Biochemist: The target is a response regulator from Chloroflexota, possibly a single domain of it: MSNDSQAGRKRILIVDDSEDMRDLLAQILEEAEEYELLFAENGAQALHVSTSNQPDLILMDMSLPGMSGWDVVAQMRKMPEFLFTPIIAVTAHVSPEDQDRALAIGCNTHLGKPFDVVVVLDTIAELLEANTR

The starting nanobody, numbered sequentially along its chain, is: QVQLVESGGGLVQAGGTLKLSCAASGSISSFLYLAWYRQAPGKQRELVASILKRGITEYADSVKGRFTISKDNAENTLYLRMNSLKPEDTAVYYCKAYELRRGKAEEYWGQGTQVTVSS

Predicted starting complex, target first:
Amino acid sequence: MSNDSQAGRKRILIVDDSEDMRDLLAQILEEAEEYELLFAENGAQALHVSTSNQPDLILMDMSLPGMSGWDVVAQMRKMPEFLFTPIIAVTAHVSPEDQDRALAIGCNTHLGKPFDVVVVLDTIAELLEANTR
Amino acid sequence: QVQLVESGGGLVQAGGTLKLSCAASGSISSFLYLAWYRQAPGKQRELVASILKRGITEYADSVKGRFTISKDNAENTLYLRMNSLKPEDTAVYYCKAYELRRGKAEEYWGQGTQVTVSS
Repeated sequence: MSNDSQAGRKRILIVDDSEDMRDLLAQILEEAEEYELLFAENGAQALHVSTSNQPDLILMDMSLPGMSGWDVVAQMRKMPEFLFTPIIAVTAHVSPEDQDRALAIGCNTHLGKPFDVVVVLDTIAELLEANTR
Repeated sequence: QVQLVESGGGLVQAGGTLKLSCAASGSISSFLYLAWYRQAPGKQRELVASILKRGITEYADSVKGRFTISKDNAENTLYLRMNSLKPEDTAVYYCKAYELRRGKAEEYWGQGTQVTVSS
């Protein structure tokens, strides 16, 4: 019913082609704070949902089939409305090379699977707080 | 304050099975996050498996298909069934619980139980 976006109601887009992963992240976020959660299953959907809803933060699975998360981020960073939107790269492979690549393409940070709940929540909160300027 | 006590560790031959238990001194049904971590000598503590309040589970790649995490809210106990054990699974295994409520985050750790897998 209420969709009031008072200080604590931020919009977070979860992009992952796995329903199990979207459910896991949703469960983690629902227990922590009253966020408005948005979902996308692929890159094209991520772009559509983002432009239609203007999320405050995006969790982007980099290993999306078809249009990859790398391609989506690169495209979003060319769009003025997403130039500063926090994007967290979500990867199964947390190599230093992947971390550096994620930052270079425009992600603010990265999270590796399997998730540590505390790390997920702290990372999101820090980026949302930093982006309120 | 909740106390966590692990049991079920020991020495086992490669290919063997162990079941770890983590008994809580209070209710576990409200915890957002229950998990097993392990620490091998000279290595950092790593997440092995986790289970959320609603039952969604996640596993480290190295144990996927061999280990199963589960919980029993009525017994206030978290379990880790470990099949097809390898020498690389040798470590101290720790139980962790995490409770997140508005205004306060609480983290609880057990003292650990040793698992040693001989070849």

Structural biologist: All the structures and effects we discuss are computed predictions, not measurements.

Biochemist: What does R54Q do, in the nanobody's CDR2?

Structural biologist: The starting design has no reliable placement on the target, so Arg54 has no known partners. Predicted affinity falls with glutamine. The placement stays uncertain, and the starting design remains our template.

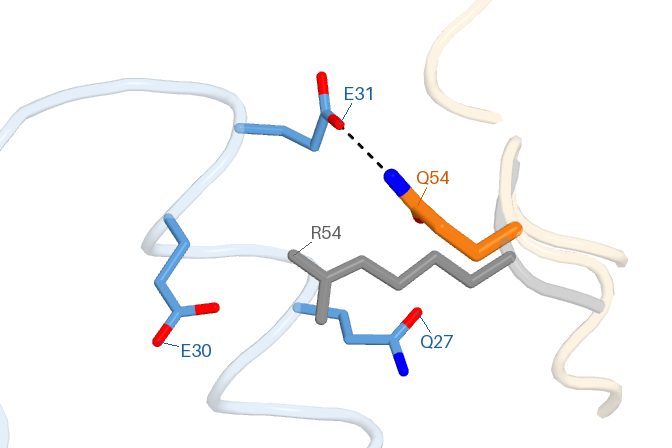
R54Q near target Gln27, Glu30 and Glu31, with the old side chain gray, the new one orange and target residues blue. In every panel, a dashed line is a polar contact in that particular model; the discussion ignores those that don't recur across predictions.

Biochemist: And Y59R, trading an aromatic ring in CDR2 for a positive charge?

Structural biologist: Tyr59's contacts are likewise unknown. The variant is a poorer predicted binder, with no dependable pose to explain why.

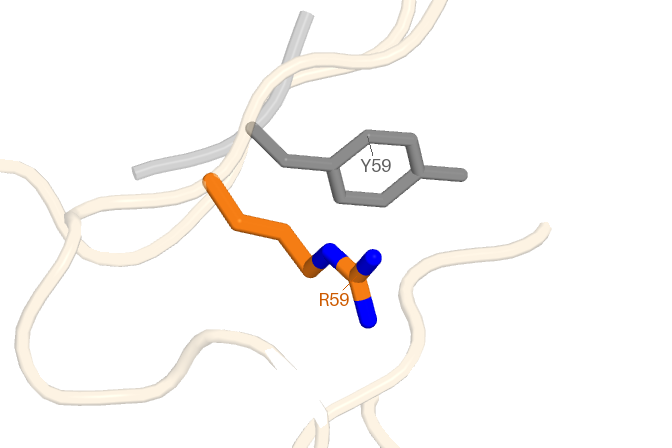
Y59R, with no target residue near enough to draw.

Biochemist: What about a bulkier CDR2 side chain, with I56W?

Structural biologist: I can't assign Ile56 any contacts in this template. Tryptophan is expected to hurt, and the docking remains unresolved.

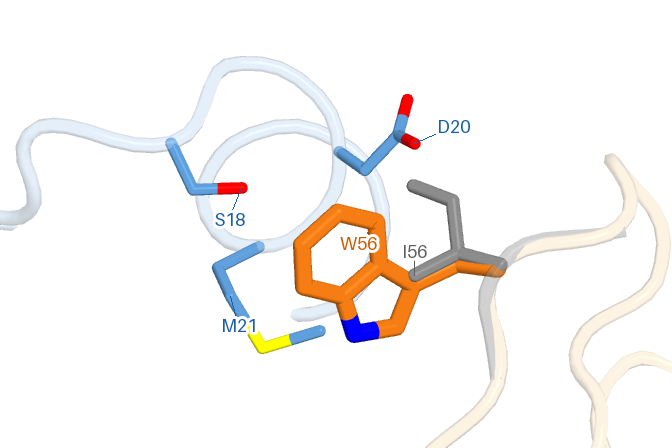
I56W, with the old binder overlaid on the new pose, near target Ser18, Asp20 and Met21.

Biochemist: How does G55S fare, next door?

Structural biologist: Gly55 has no established partner, and the serine variant is predicted to bind more weakly. Glycine allows backbone shapes that serine disfavors, but the pose is too uncertain to blame that.

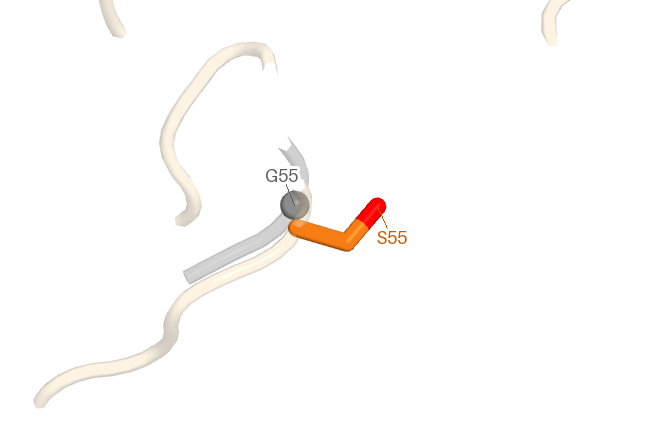
G55S, with no target residue within drawing range.

Biochemist: What does L52W do in the same loop?

Structural biologist: What Leu52 touches is unclear here. The large ring is expected to reduce affinity, and it yields no trustworthy interface to inspect.

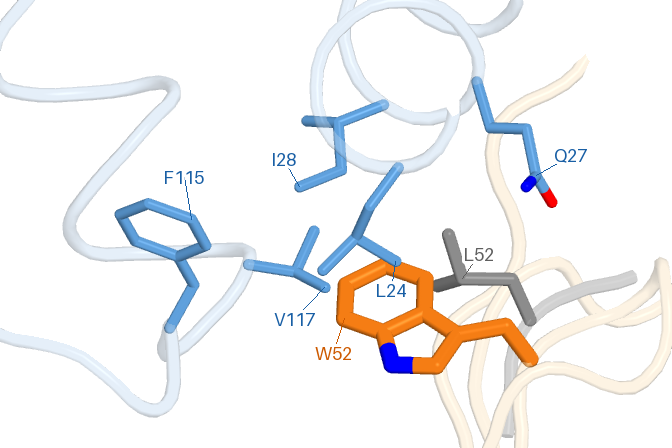
L52W near target Leu24, Gln27, Ile28, Phe115 and Val117.

Biochemist: And I56Y, an aromatic with a hydroxyl?

Structural biologist: Starting from the same unplaced Ile56, predicted affinity falls. Neither aromatic settles the docking, so the cause is unknown.

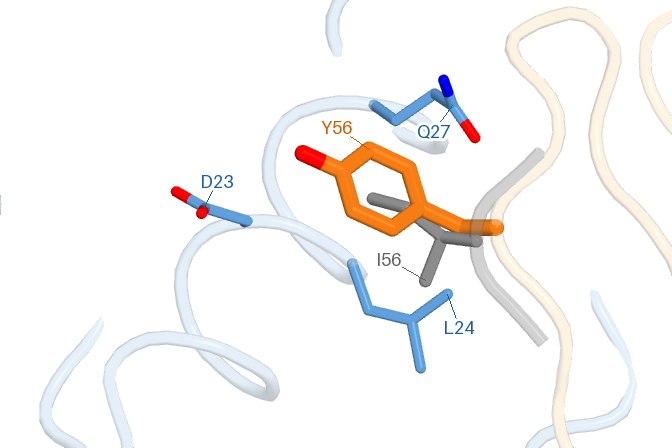
I56Y beside target Asp23, Leu24 and Gln27.

Biochemist: What happens with R54H?

Structural biologist: Arg54 still has no assignable contacts. The shorter, mostly neutral histidine makes a poorer predicted binder, again without a credible pose, so the template is unchanged.

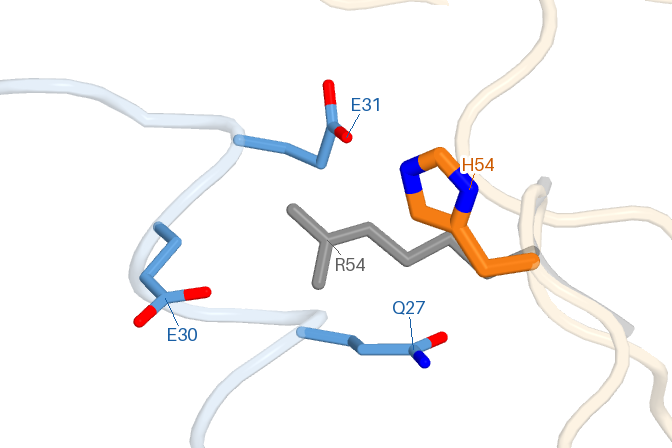
R54H beside target Gln27, Glu30 and Glu31.

Biochemist: In CDR3, what does L100K do?

Structural biologist: Leu100's surroundings are uncertain too. With lysine, predicted affinity rises sharply. The nanobody now takes a defined position, and Lys100 forms a salt bridge with target Glu33. A long, positive side chain probably suits this acidic stretch far better than a greasy one. This variant becomes the template.

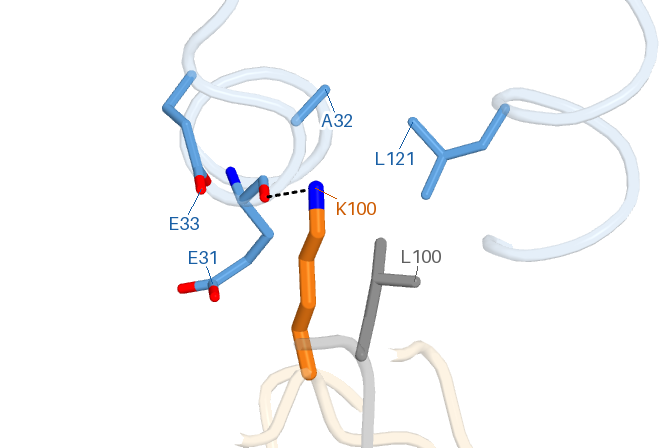
L100K near target Glu31, Ala32, Glu33 and Leu121.

Biochemist: How about Y33Q, in the nanobody's CDR1?

Structural biologist: Tyr33 hydrogen-bonds to the backbone of target Phe115 and rests against Val117. The variant is predicted to bind much more tightly. Gln33 keeps both interactions and adds a hydrogen bond to the Val117 backbone, although the nanobody's Leu52 loses touch with target Leu24. A slim amide that both donates and accepts hydrogen bonds seems well matched to this exposed backbone. Y33Q joins the template.

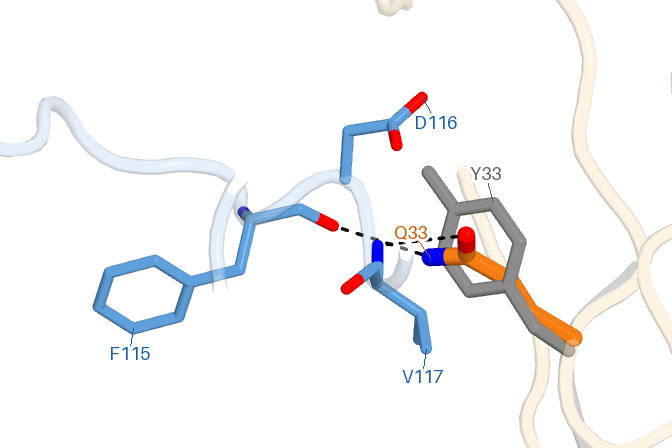
Y33Q beside target Phe115, Asp116 and Val117.

Biochemist: What does R54K do on this template?

Structural biologist: Here Arg54 lies against target Gln27, hydrogen-bonds to it through its own backbone, and makes a salt bridge with Glu30. Predicted affinity is essentially unchanged. Lysine keeps the Gln27 interactions but loses the salt bridge, suggesting that the bridge contributes little. Arginine stays.

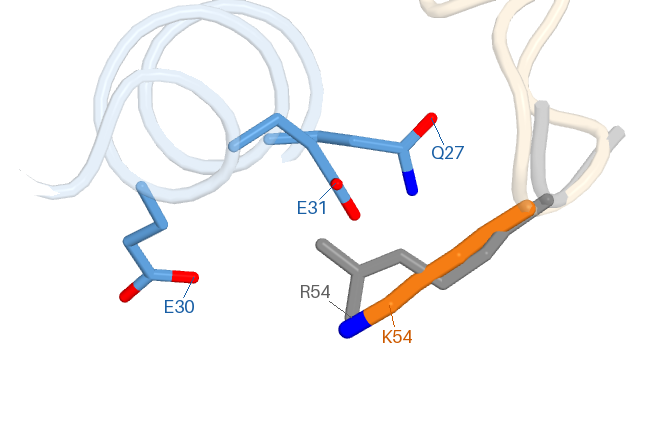
R54K near target Gln27, Glu30 and Glu31.

Biochemist: And R54S, which is small and uncharged?

Structural biologist: It replaces the same arginine contacting target Gln27 and Glu30, and is expected neither to help nor to hurt. Ser54 just hydrogen-bonds to Gln27. In this pose, neither length nor charge seems necessary, and the template stands.

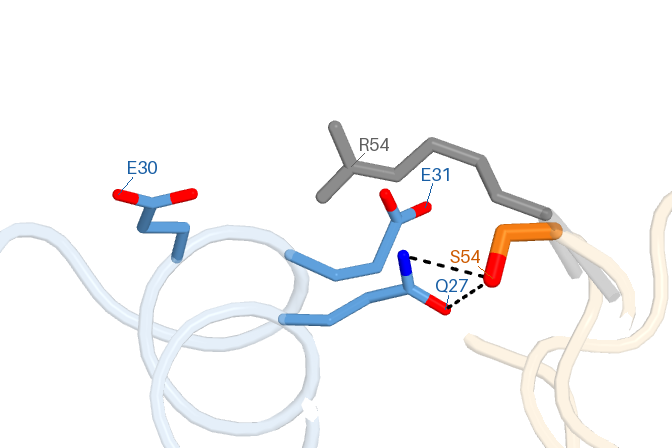
R54S near target Gln27, Glu30 and Glu31.

Biochemist: What about L32F, in CDR1?

Structural biologist: Leu32 touches target Glu31 and Val117. Phenylalanine is expected to enhance affinity. It keeps those neighbors and also reaches Gln27 and Ile28, so the broader ring probably fills the space between the target's helices better. The nanobody's Leu52 shifts from target Gln27 back to Leu24, and its Tyr98 gains contact with Glu31. We carry L32F forward.

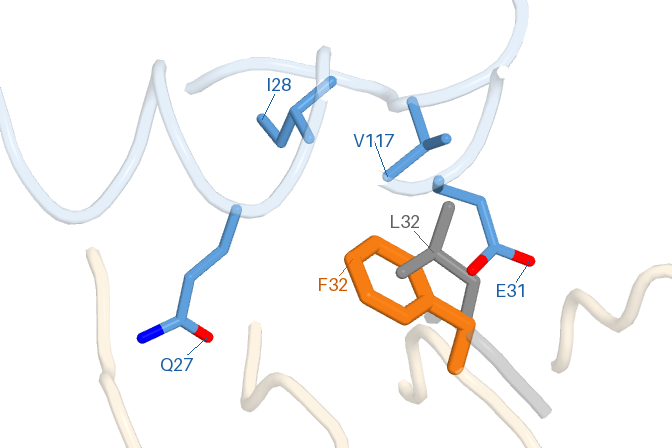
L32F among target Gln27, Ile28, Glu31 and Val117.

Biochemist: Y98F removes a hydroxyl in CDR3. What follows?

Structural biologist: Tyr98 sits against target Glu31, Val117 and Val118. The variant is a much poorer predicted binder. Phe98 keeps the valines but loses Glu31, and the nanobody's framework Leu47 parts from target Asp116. The hydroxyl may help seat the ring by Glu31, though no hydrogen bond is evident, and the contacts only partly explain so large a drop.

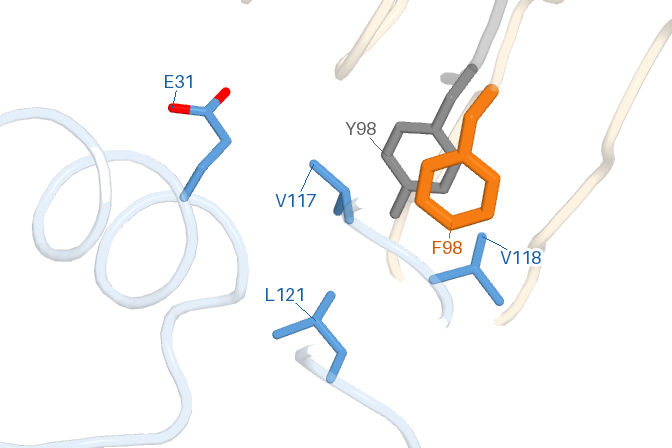
Y98F near target Glu31, Val117, Val118 and Leu121.

Biochemist: And R54V, a short, branched hydrophobe?

Structural biologist: In the current template, Arg54 only leans on target Gln27. The variant is predicted to bind about as tightly. Valine keeps that contact, while the nanobody's Ile56 loses its own with Gln27. Position 54 looks tolerant once the pose is established, and we keep arginine.

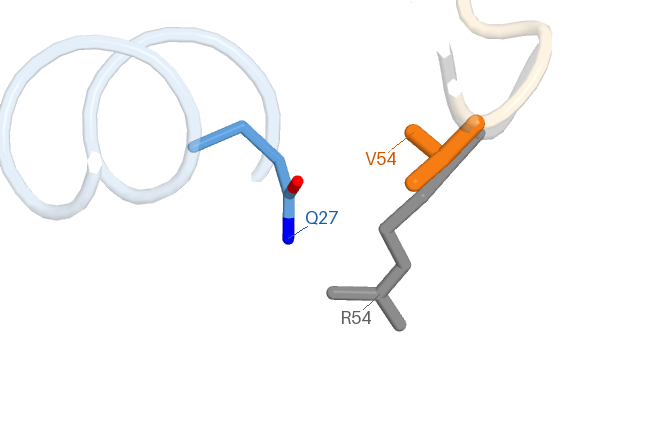
R54V beside target Gln27.

Biochemist: What does Y98D do?

Structural biologist: It replaces the tyrosine spanning target Glu31, Val117 and Val118, and predicted affinity falls steeply. Of those, Asp98 touches only Val118, and it sits near the like charge of target Asp116. The nanobody's Phe32 slips from Gln27 and Ile28 toward Val118, and its Gln33 loses the hydrogen bond to Phe115. Repulsion and the missing ring probably both unsettle the interface. Tyrosine stays.

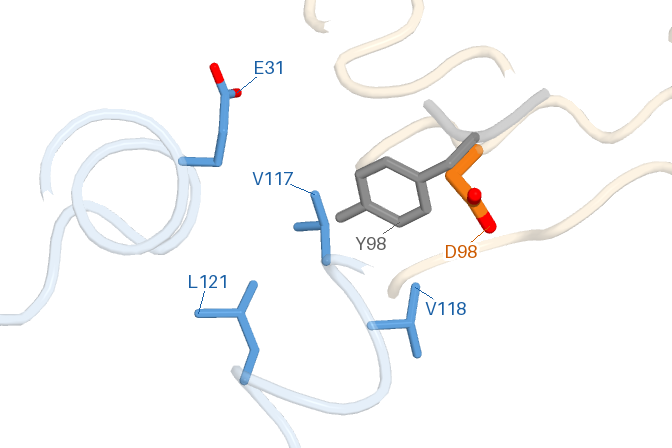
Y98D near target Glu31, Val117, Val118 and Leu121.

Biochemist: How does I56V fare, one methyl group smaller?

Structural biologist: Ile56 now lies across target Asp23, Leu24 and Gln27. Predicted affinity holds about level. Valine touches only Leu24, which suggests that the contacts with the polar neighbors are dispensable. The template keeps isoleucine.

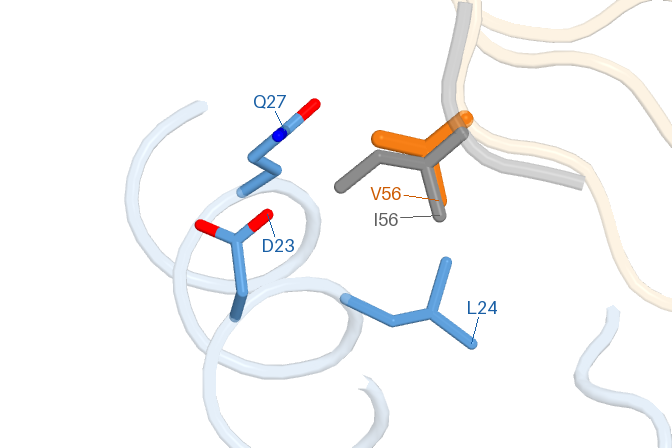
I56V beside target Asp23, Leu24 and Gln27.

Biochemist: And E58D, shortening an acidic residue in CDR2?

Structural biologist: Glu58 contacts target Leu24 and Pro114 and hydrogen-bonds to the Phe115 backbone. Little change in affinity is expected. Aspartate preserves all these interactions, so either length apparently reaches. Glutamate is retained.

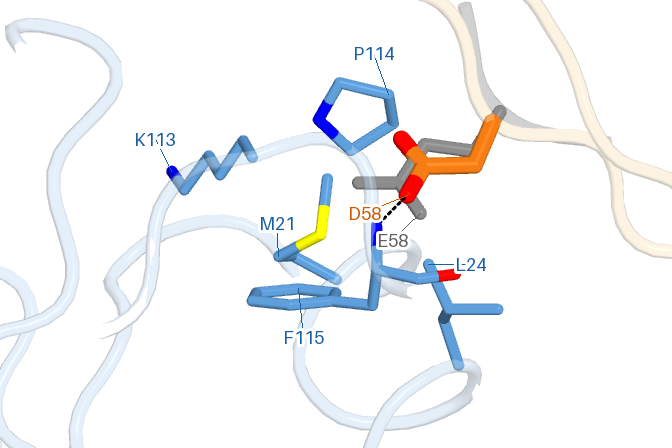
E58D near target Met21, Leu24, Lys113, Pro114 and Phe115.

Biochemist: Which design is best overall?

Structural biologist: L32F/Y33Q/L100K, which has a confidently modelled interface and is predicted to bind far more tightly than the start: QVQLVESGGGLVQAGGTLKLSCAASGSISSFFQLAWYRQAPGKQRELVASILKRGITEYADSVKGRFTISKDNAENTLYLRMNSLKPEDTAVYYCKAYEKRRGKAEEYWGQGTQVTVSS

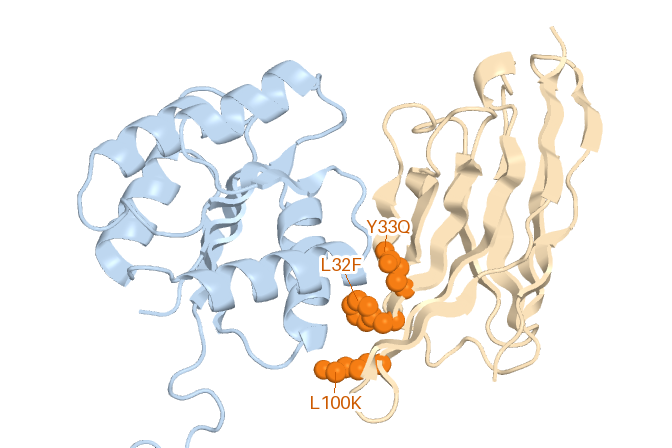
The final complex, with the target pale blue, the nanobody pale orange and the mutated side chains as orange spheres.

Biochemist: So what does this target want from a binder?

Structural biologist: The predictions favor covering the helical face from target Leu24 to Glu31 together with the segment from Pro114 to Val118. On the nanobody, they favor phenylalanine at 32 to bridge Ile28 and Val117, glutamine at 33 to hydrogen-bond with the target's backbone, and tyrosine at 98 to span Glu31 and the valines. They also favor lysine at 100, by the acidic end of the helix. In the final model it hydrogen-bonds to the backbone of target Glu31 rather than pairing with Glu33, so that particular salt bridge may not be essential.

The nanobody's Tyr37 and Lys96 make a hydrogen bond and a salt bridge, respectively, with target Asp116, though neither is tested by mutation. With the pose established, position 54 accepts varied side chains, 56 accepts isoleucine or valine, and 58 accepts either acid.

The predictions argue most strongly against removing Tyr98's hydroxyl or putting an acid there, near target Asp116. They also disfavor the bulky aromatics tried at 52 and 56, but that evidence is weaker because it comes from a nanobody with no settled pose.